# Reading a minibinder interface on an antirestriction protein

The target was an antirestriction protein from Enterobacterales, possibly a single domain of it. Its binding site was a mostly helical surface, bordered by loops and a strand.

Target sequence: MRFLPSYLKTPRNVMLFEGLLYTMMDKLSDEYCGGHWEMHHVTNGAFFMSPTDQETYHCSWSGNYYEGDMSAEAAGITATLFALWHLVAKTQDQGLYQLYVHLKDFAYEHKESGHILAAID

Starting minibinder, 77 residues: SKYLELKSFIENLKDGGVKLSLEELMQIFRMIKQFADDVGDSNDDIAQTLDLKDAFIDLAIANGATFEEIREILRNA

Computed backbone of the complex, before any changes:
């Protein structure tokens, strides 16, 4: 089974999520240039994706007054949280909300949690 | 507003039954990308972009595009 359908359930959710993920990463860092993304299962049932074209990114989110450096993993978690949040707001889907909550739980315990949580505040 | 103009354009193409090629669908999606590039990172800006992409998906489905064809447009435009 493909990675995203196992989490997002519907083809429409997959299409909306993928486009939104790339847009969030593009807004998060001017250094992002596209490329392949790695897929990560979280043991609490969440998932995230991370970009692969750099090991670290300079990130900013002016609406939350955040600026800092993140690993590709932390940037990927941040972009995934943004994408899930907007998809939940649009669809009101409880399953997507649970994915968001579980990924946010994982982010709280991440070694770069200060950066991730400041970016999404 | 640019959002309302673009959304109406997409919806009118769908409702008018105009048959569009995949190339023409890709050109329409590039208008959505340009809108996304022009707006900021506020929740409203992002929600409007997502709403335009959702309207585009409806147009593409009405034109007989498959899931994989739509994914390809969303990735490459």
């Amino acid at each position: 089974m493909r990675f995203l359908p196992s989490y997002l359930k519907t083809p429409r959710n997959v299409m909306l999520f993928e486009g939104l993920l790339y847009t969030m990463m593009d807004k998060l860092s001017d250094e992002y240039c596209g490329g392949h993304w790695e897929m990560h299962h979280v043991t609490n049932g969440a998932f995230f994706m991370s970009p692969t074209d750099q090991e670290t990114y300079h990130c900013s989110w002016s609406g939350n007054y955040y600026e800092g450096d993140m690993s590709a993993e932390a940037a990927g978690i941040t972009a995934t949280l943004f994408a899930l949040w907007h998809l939940v707001a649009k669809t009101q889907d409880q399953g997507l909300y649970q994915l968001y909550v579980h990924l946010k739980d994982f982010a709280y315990e991440h070694k770069e949690s200060g950066h991730i949580l400041a970016a999404i505040d | 507003s640019k959002y309302l103009e673009l959304k109406s354009f997409i919806e009118n193409l769908k409702d008018g039954g105009v048959k569009l090629s995949l190339e023409e669908l890709m050109q329409i999606f590039r208008m959505i990308k340009q809108f996304a590039d022009d707006v900021g990172d506020s929740n409203d800006d992002i929600a409007q972009t997502l709403d335009l992409k959702d309207a585009f998906i409806d147009l593409a489905i009405a034109n007989g595009a498959t899931f994989e064809e739509i994914r390809e447009i969303l990735r490459n435009a």

Target residues M15, L16, G19 and L20 formed a nonpolar stretch, with the charged R12, E18, D26, K27 and K90 around it. The binder met this surface mainly through helices 3 and 4 and the loop before helix 3.

All structures and outcomes here came from computational prediction and assessment of the interface, not from measurement. Each mutant was compared with the baseline, meaning the best design up to that point.

## Helix 3 opposite target R12 and K90

The mutation D51L left predicted binding about the same. On binder helix 3, D51 had formed a salt bridge with target K90, whereas the uncharged leucine only grazed that lysine. Binder F67 also lost its contact with target V14, and binder E68 its salt bridge with target R2. These interactions appeared dispensable in this setting, and D51 stayed.

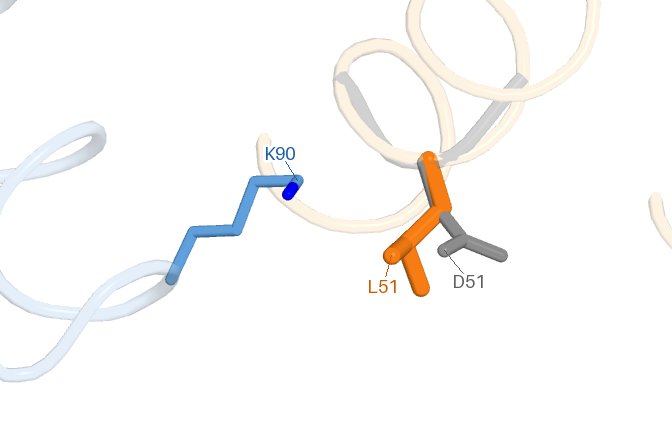
D51L is shown beside target K90, with the old side chain in gray, the new one in orange and the target in blue. Each close-up shows one of several predicted models, with close polar atoms joined by dashes; only those that persist from model to model count as bonds in the text.

With D54E, predicted binding was far stronger, and this mutant became the baseline. The aspartate had formed salt bridges with target R12 and K90 and rested against L16 and K90. Glutamate, longer by a methylene group, kept all of that and also packed against R12. Elsewhere, binder D41 gained a hydrogen bond to target S62 and binder K53 settled against target G19, while binder L50 and I57 lost contact with target H86 and L16, respectively. The extra reach may have helped in this particular design, although the contact changes were modest for so large a gain.

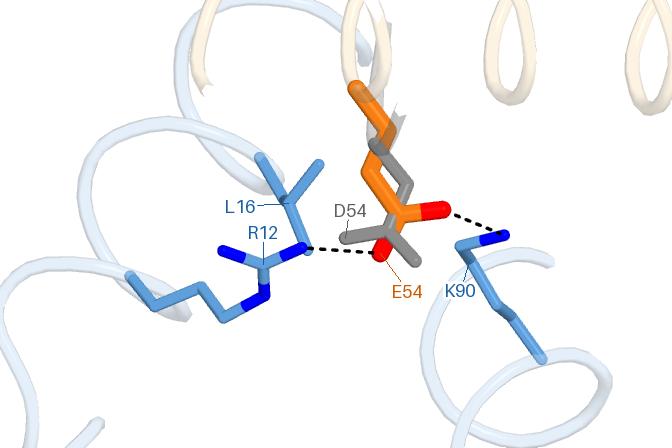
D54E is shown with target R12, L16 and K90.

## Helices 3 and 4 around target M15

The calculation favored L74Q, on binder helix 4, and the mutation was carried forward. Leucine had lain against target M15, and glutamine instead made a hydrogen bond to that residue's backbone. Binder L50 and I57 regained their contacts with target H86 and L16. Meanwhile, binder K33 lost a salt bridge with target D26, and binder K53 a hydrogen bond to the backbone of target G19. The new amide bond partner was a plausible source of the gain, since even a nonpolar residue such as methionine offers polar backbone atoms.

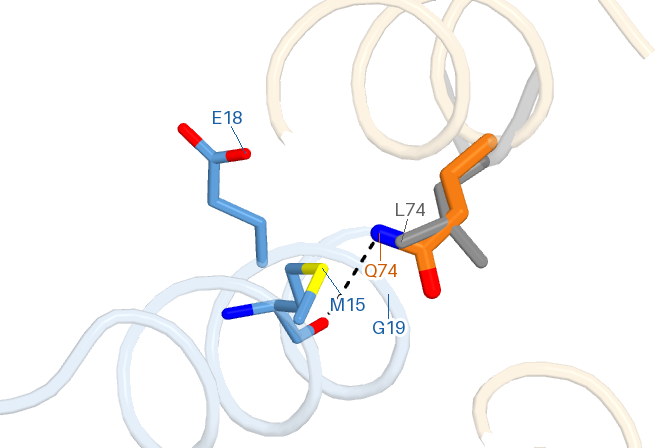
L74Q is shown with target M15, E18 and G19.

At the same position, Q74K was heavily disfavored by the calculation. Glutamine had bonded to the backbone of target M15, but the lysine mutant could not be placed reliably on the target, so its contacts were unknown. One possibility was that a long, positively charged side chain fitted poorly in a partly enclosed spot that accepted a neutral amide. The baseline kept Q74.

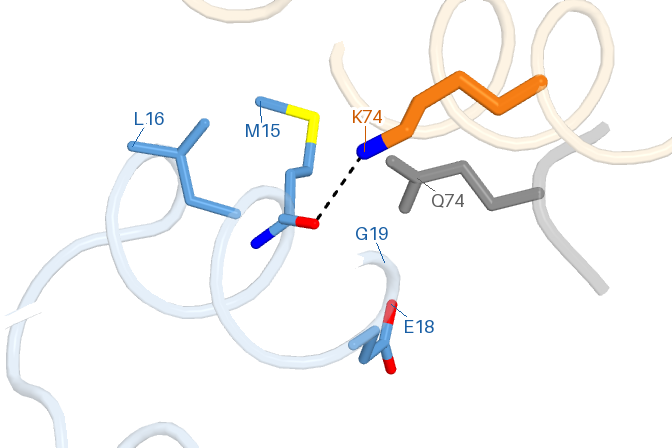
Q74K is shown with target M15, L16, E18 and G19.

Predicted binding was far weaker with I57W, which was dropped. Both side chains at this helix 3 position lay against target M15 and L16, so the contact changes were elsewhere. Binder L50 left target H86, binder D51 lost its salt bridge with target K90, and binder E54 stopped packing against K90. New contacts from binder K53, Q74 and R75 to target G19, Y22 and G35, respectively, did not compensate. The bulky indole probably shifted helix 3 away from the target's H86 and K90.

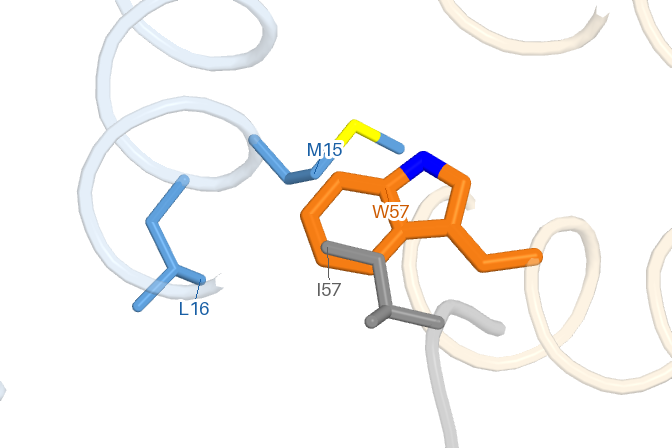
I57W is shown with target M15 and L16.

## Acidic side chains across the binder

D37K, a charge reversal on binder helix 2, made no appreciable difference to predicted binding and was not kept. In the starting design, D37 had sat near the like charge of target D26, but in the current baseline it had no persistent partner. Lysine found none either, and binder D41 lost its hydrogen bond to target S62. The position seemed too loosely engaged for its charge to matter.

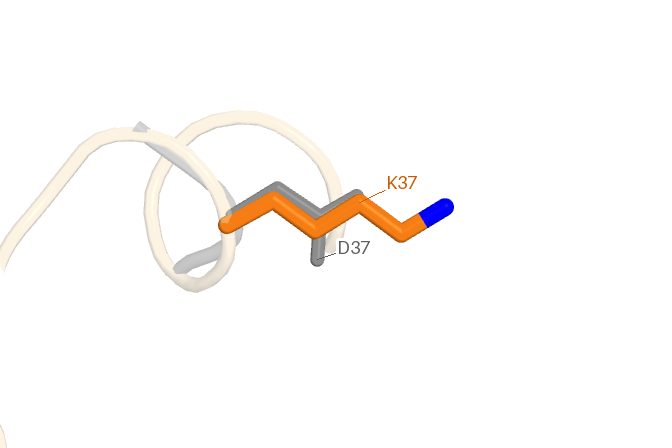
D37K is shown with no target residue near enough to be drawn.

The reversion E54D was neither favored nor disfavored by the calculation, so E54 remained. Aspartate reproduced the glutamate's salt bridges with target R12 and K90 and its packing against L16 and K90. The earlier large advantage of glutamate thus did not reappear once Q74 was present. Its extra packing against target R12 was already absent from this baseline, which suggested that the value of the longer chain depended on the rest of the interface.

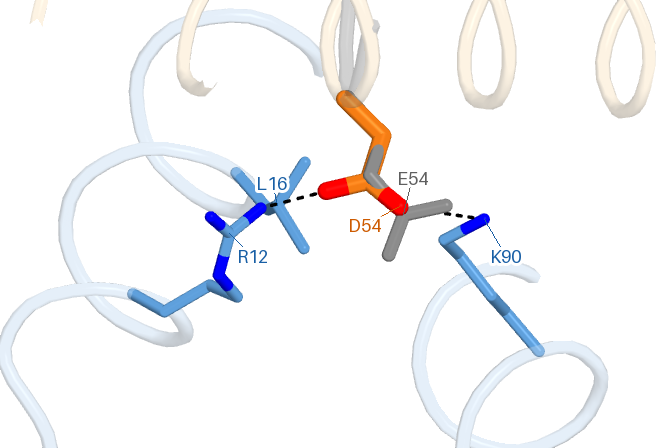
E54D is shown with target R12, L16 and K90.

Predicted binding held level with D51E, and the baseline was unchanged. Either acid formed a salt bridge with target K90. Together with the leucine mutant, this suggested that binder position 51 was tolerant, and that a visible salt bridge need not contribute much.

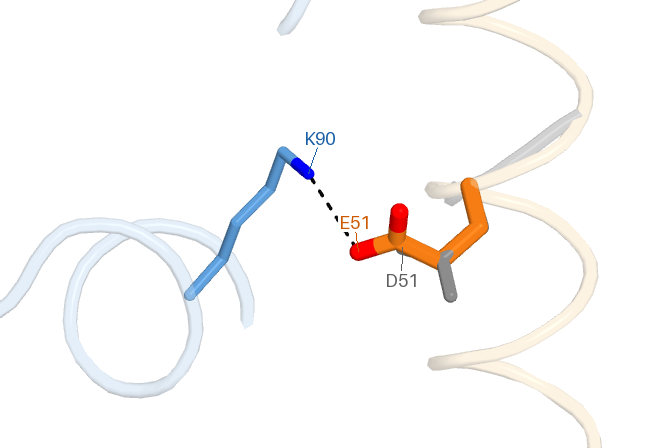
D51E is shown with target K90.

## Helix 4 and the target's N-terminal region

E68Q had little effect on predicted binding and was set aside. Binder E68 had paired with target R2 in the starting design, but it had no lasting contact in this baseline, and neither did glutamine. Binder Q74 gained packing against target G19 without evident benefit.

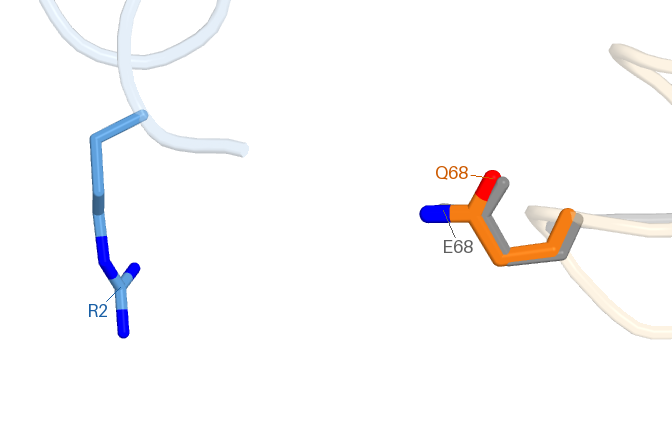
E68Q is shown with target R2.

The calculation rated Q74N about equal to the baseline, which retained glutamine. The shorter asparagine preserved the hydrogen bond to the backbone of target M15 and added packing against G19 and Y22, while binder K33 recovered its salt bridge with target D26. Both amides therefore fared better than leucine or lysine, supporting the inference that this position suited a neutral hydrogen-bonding group.

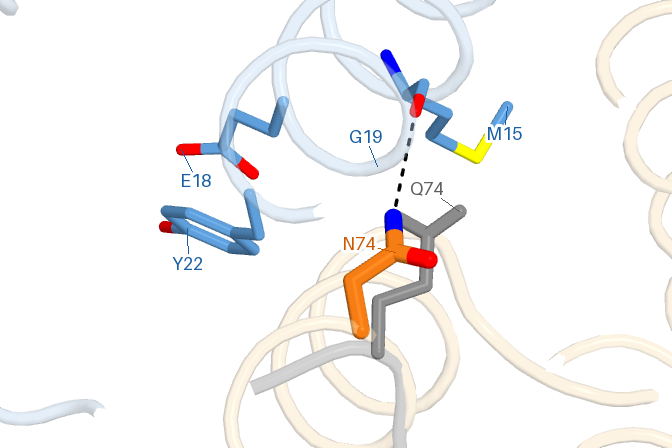
Q74N is shown with target M15, E18, G19 and Y22.

With F67Y, predicted binding was essentially unchanged, and F67 stayed. Each aromatic ring lay on the nonpolar patch formed by target P11, V14 and M15. The ring presumably did the work, since the added hydroxyl gained no partner.

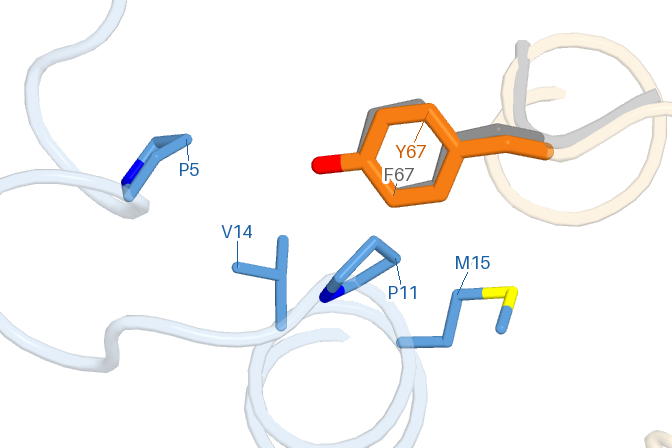
F67Y is shown with target P5, P11, V14 and M15.

E68W came out neutral in the calculation and was not adopted. Like the glutamate it replaced, tryptophan made no consistent contact with the target. A large hydrophobic side chain generally helps only when it has a surface to bury against, and position 68 apparently offered none.

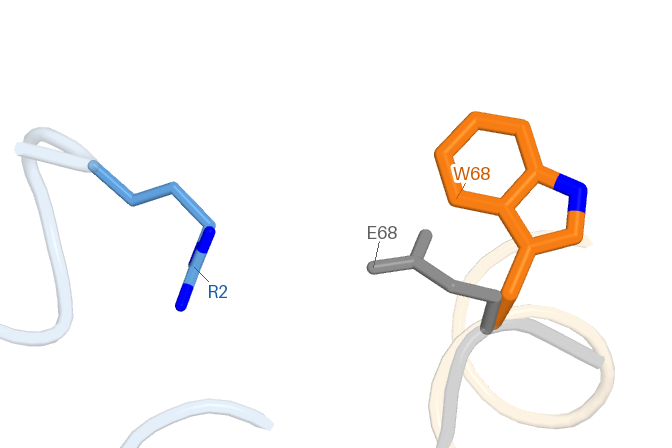
E68W is shown with target R2.

## Along the target helix from P11 to T23

T49N, on binder helix 3, left predicted binding where it was, so threonine was retained. It had only brushed target T23, and asparagine made similarly glancing contact with L20 and T23. Hydrogen bonds from the binder's V39 backbone to target K27 and from binder D41 to target S62 disappeared, as did binder E54's packing against target L16, all without a clear net cost.

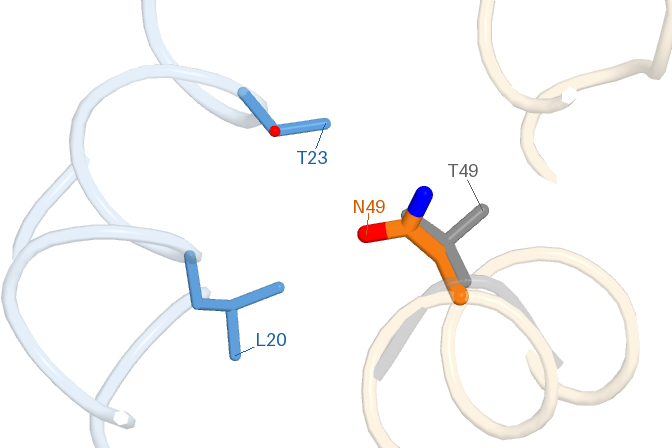
T49N is shown with target L20 and T23.

D58R made predicted binding far weaker and was discarded. Binder D58, on helix 3, had formed a salt bridge with target R12, whereas arginine found no stable partner. The mutation removed an attraction and put a positive charge near another, probably adding repulsion. This mutant alone could not separate those effects.

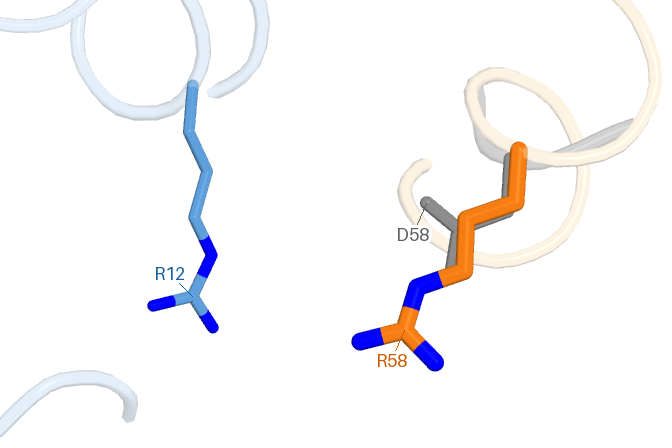
D58R is shown with target R12.

Predicted binding was stronger with K53I, which became the new baseline. On helix 3, lysine had rested against target G19 and hydrogen-bonded to T23. Isoleucine gave up that bond and packed against target G19 and L20. On binder helix 2, F29 came against target G19, A36 came against target K27, and K33 paired with target D26. The hydrogen bonds from binder V39 to target K27 and binder D41 to target S62 were lost. Glycine leaves a shallow hollow on a helix, and a compact nonpolar side chain probably covered this area better than a flexible, charged one.

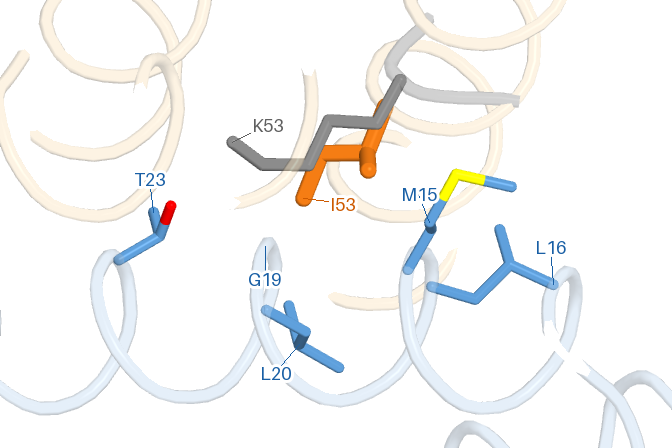
K53I is shown with target M15, L16, G19, L20 and T23.

Tried on this new baseline, F67Y again produced no real change in predicted binding and was not kept. Tyrosine covered target P11, V14 and M15 just as phenylalanine had, so the rings appeared interchangeable in both backgrounds.

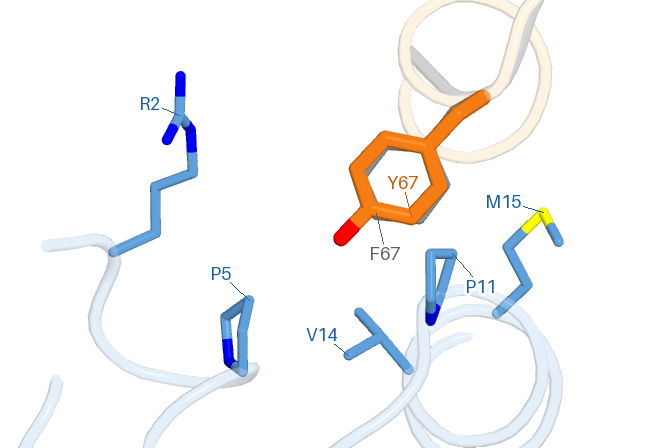
F67Y is shown with target R2, P5, P11, V14 and M15.

## The interface as a whole

The best design carried D54E, L74Q and K53I. Its interface was modelled with confidence, and its predicted binding was far stronger than that of the starting design.

Final sequence: SKYLELKSFIENLKDGGVKLSLEELMQIFRMIKQFADDVGDSNDDIAQTLDLIEAFIDLAIANGATFEEIREIQRNA

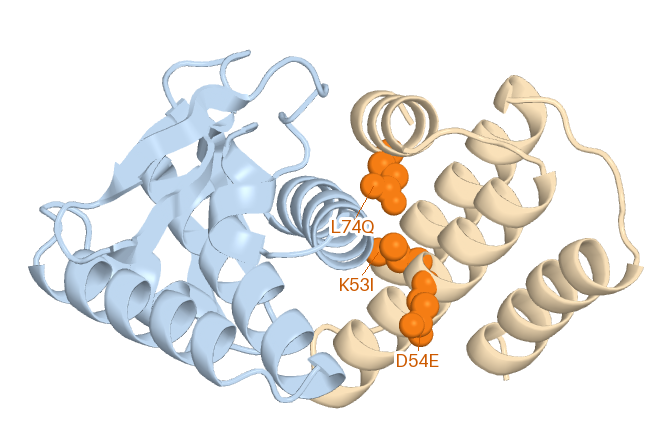
The final complex is shown with the target in pale blue, the binder in pale orange and the side chains that differ from the start as orange spheres.

Against this target, the predictions favored a nonpolar center of moderately sized side chains, with binder I53 over target G19 and L20 and binder I57 over target M15 and L16. Binder I46, L50 and I70 extended that packing but were never varied. At binder position 67, either phenylalanine or tyrosine served.

Around that center, the predictions favored an acid at binder position 58 facing target R12, and a neutral amide at position 74 reaching the backbone of target M15. Binder position 54 bridged target R12 and K90 with either acid, although glutamate was far ahead in one background and level in the other. Binder positions 37, 49, 51 and 68 tolerated every substitution tried. By the same predictions, the choices to avoid were tryptophan's bulk at position 57 and a positively charged side chain at position 58 or 74.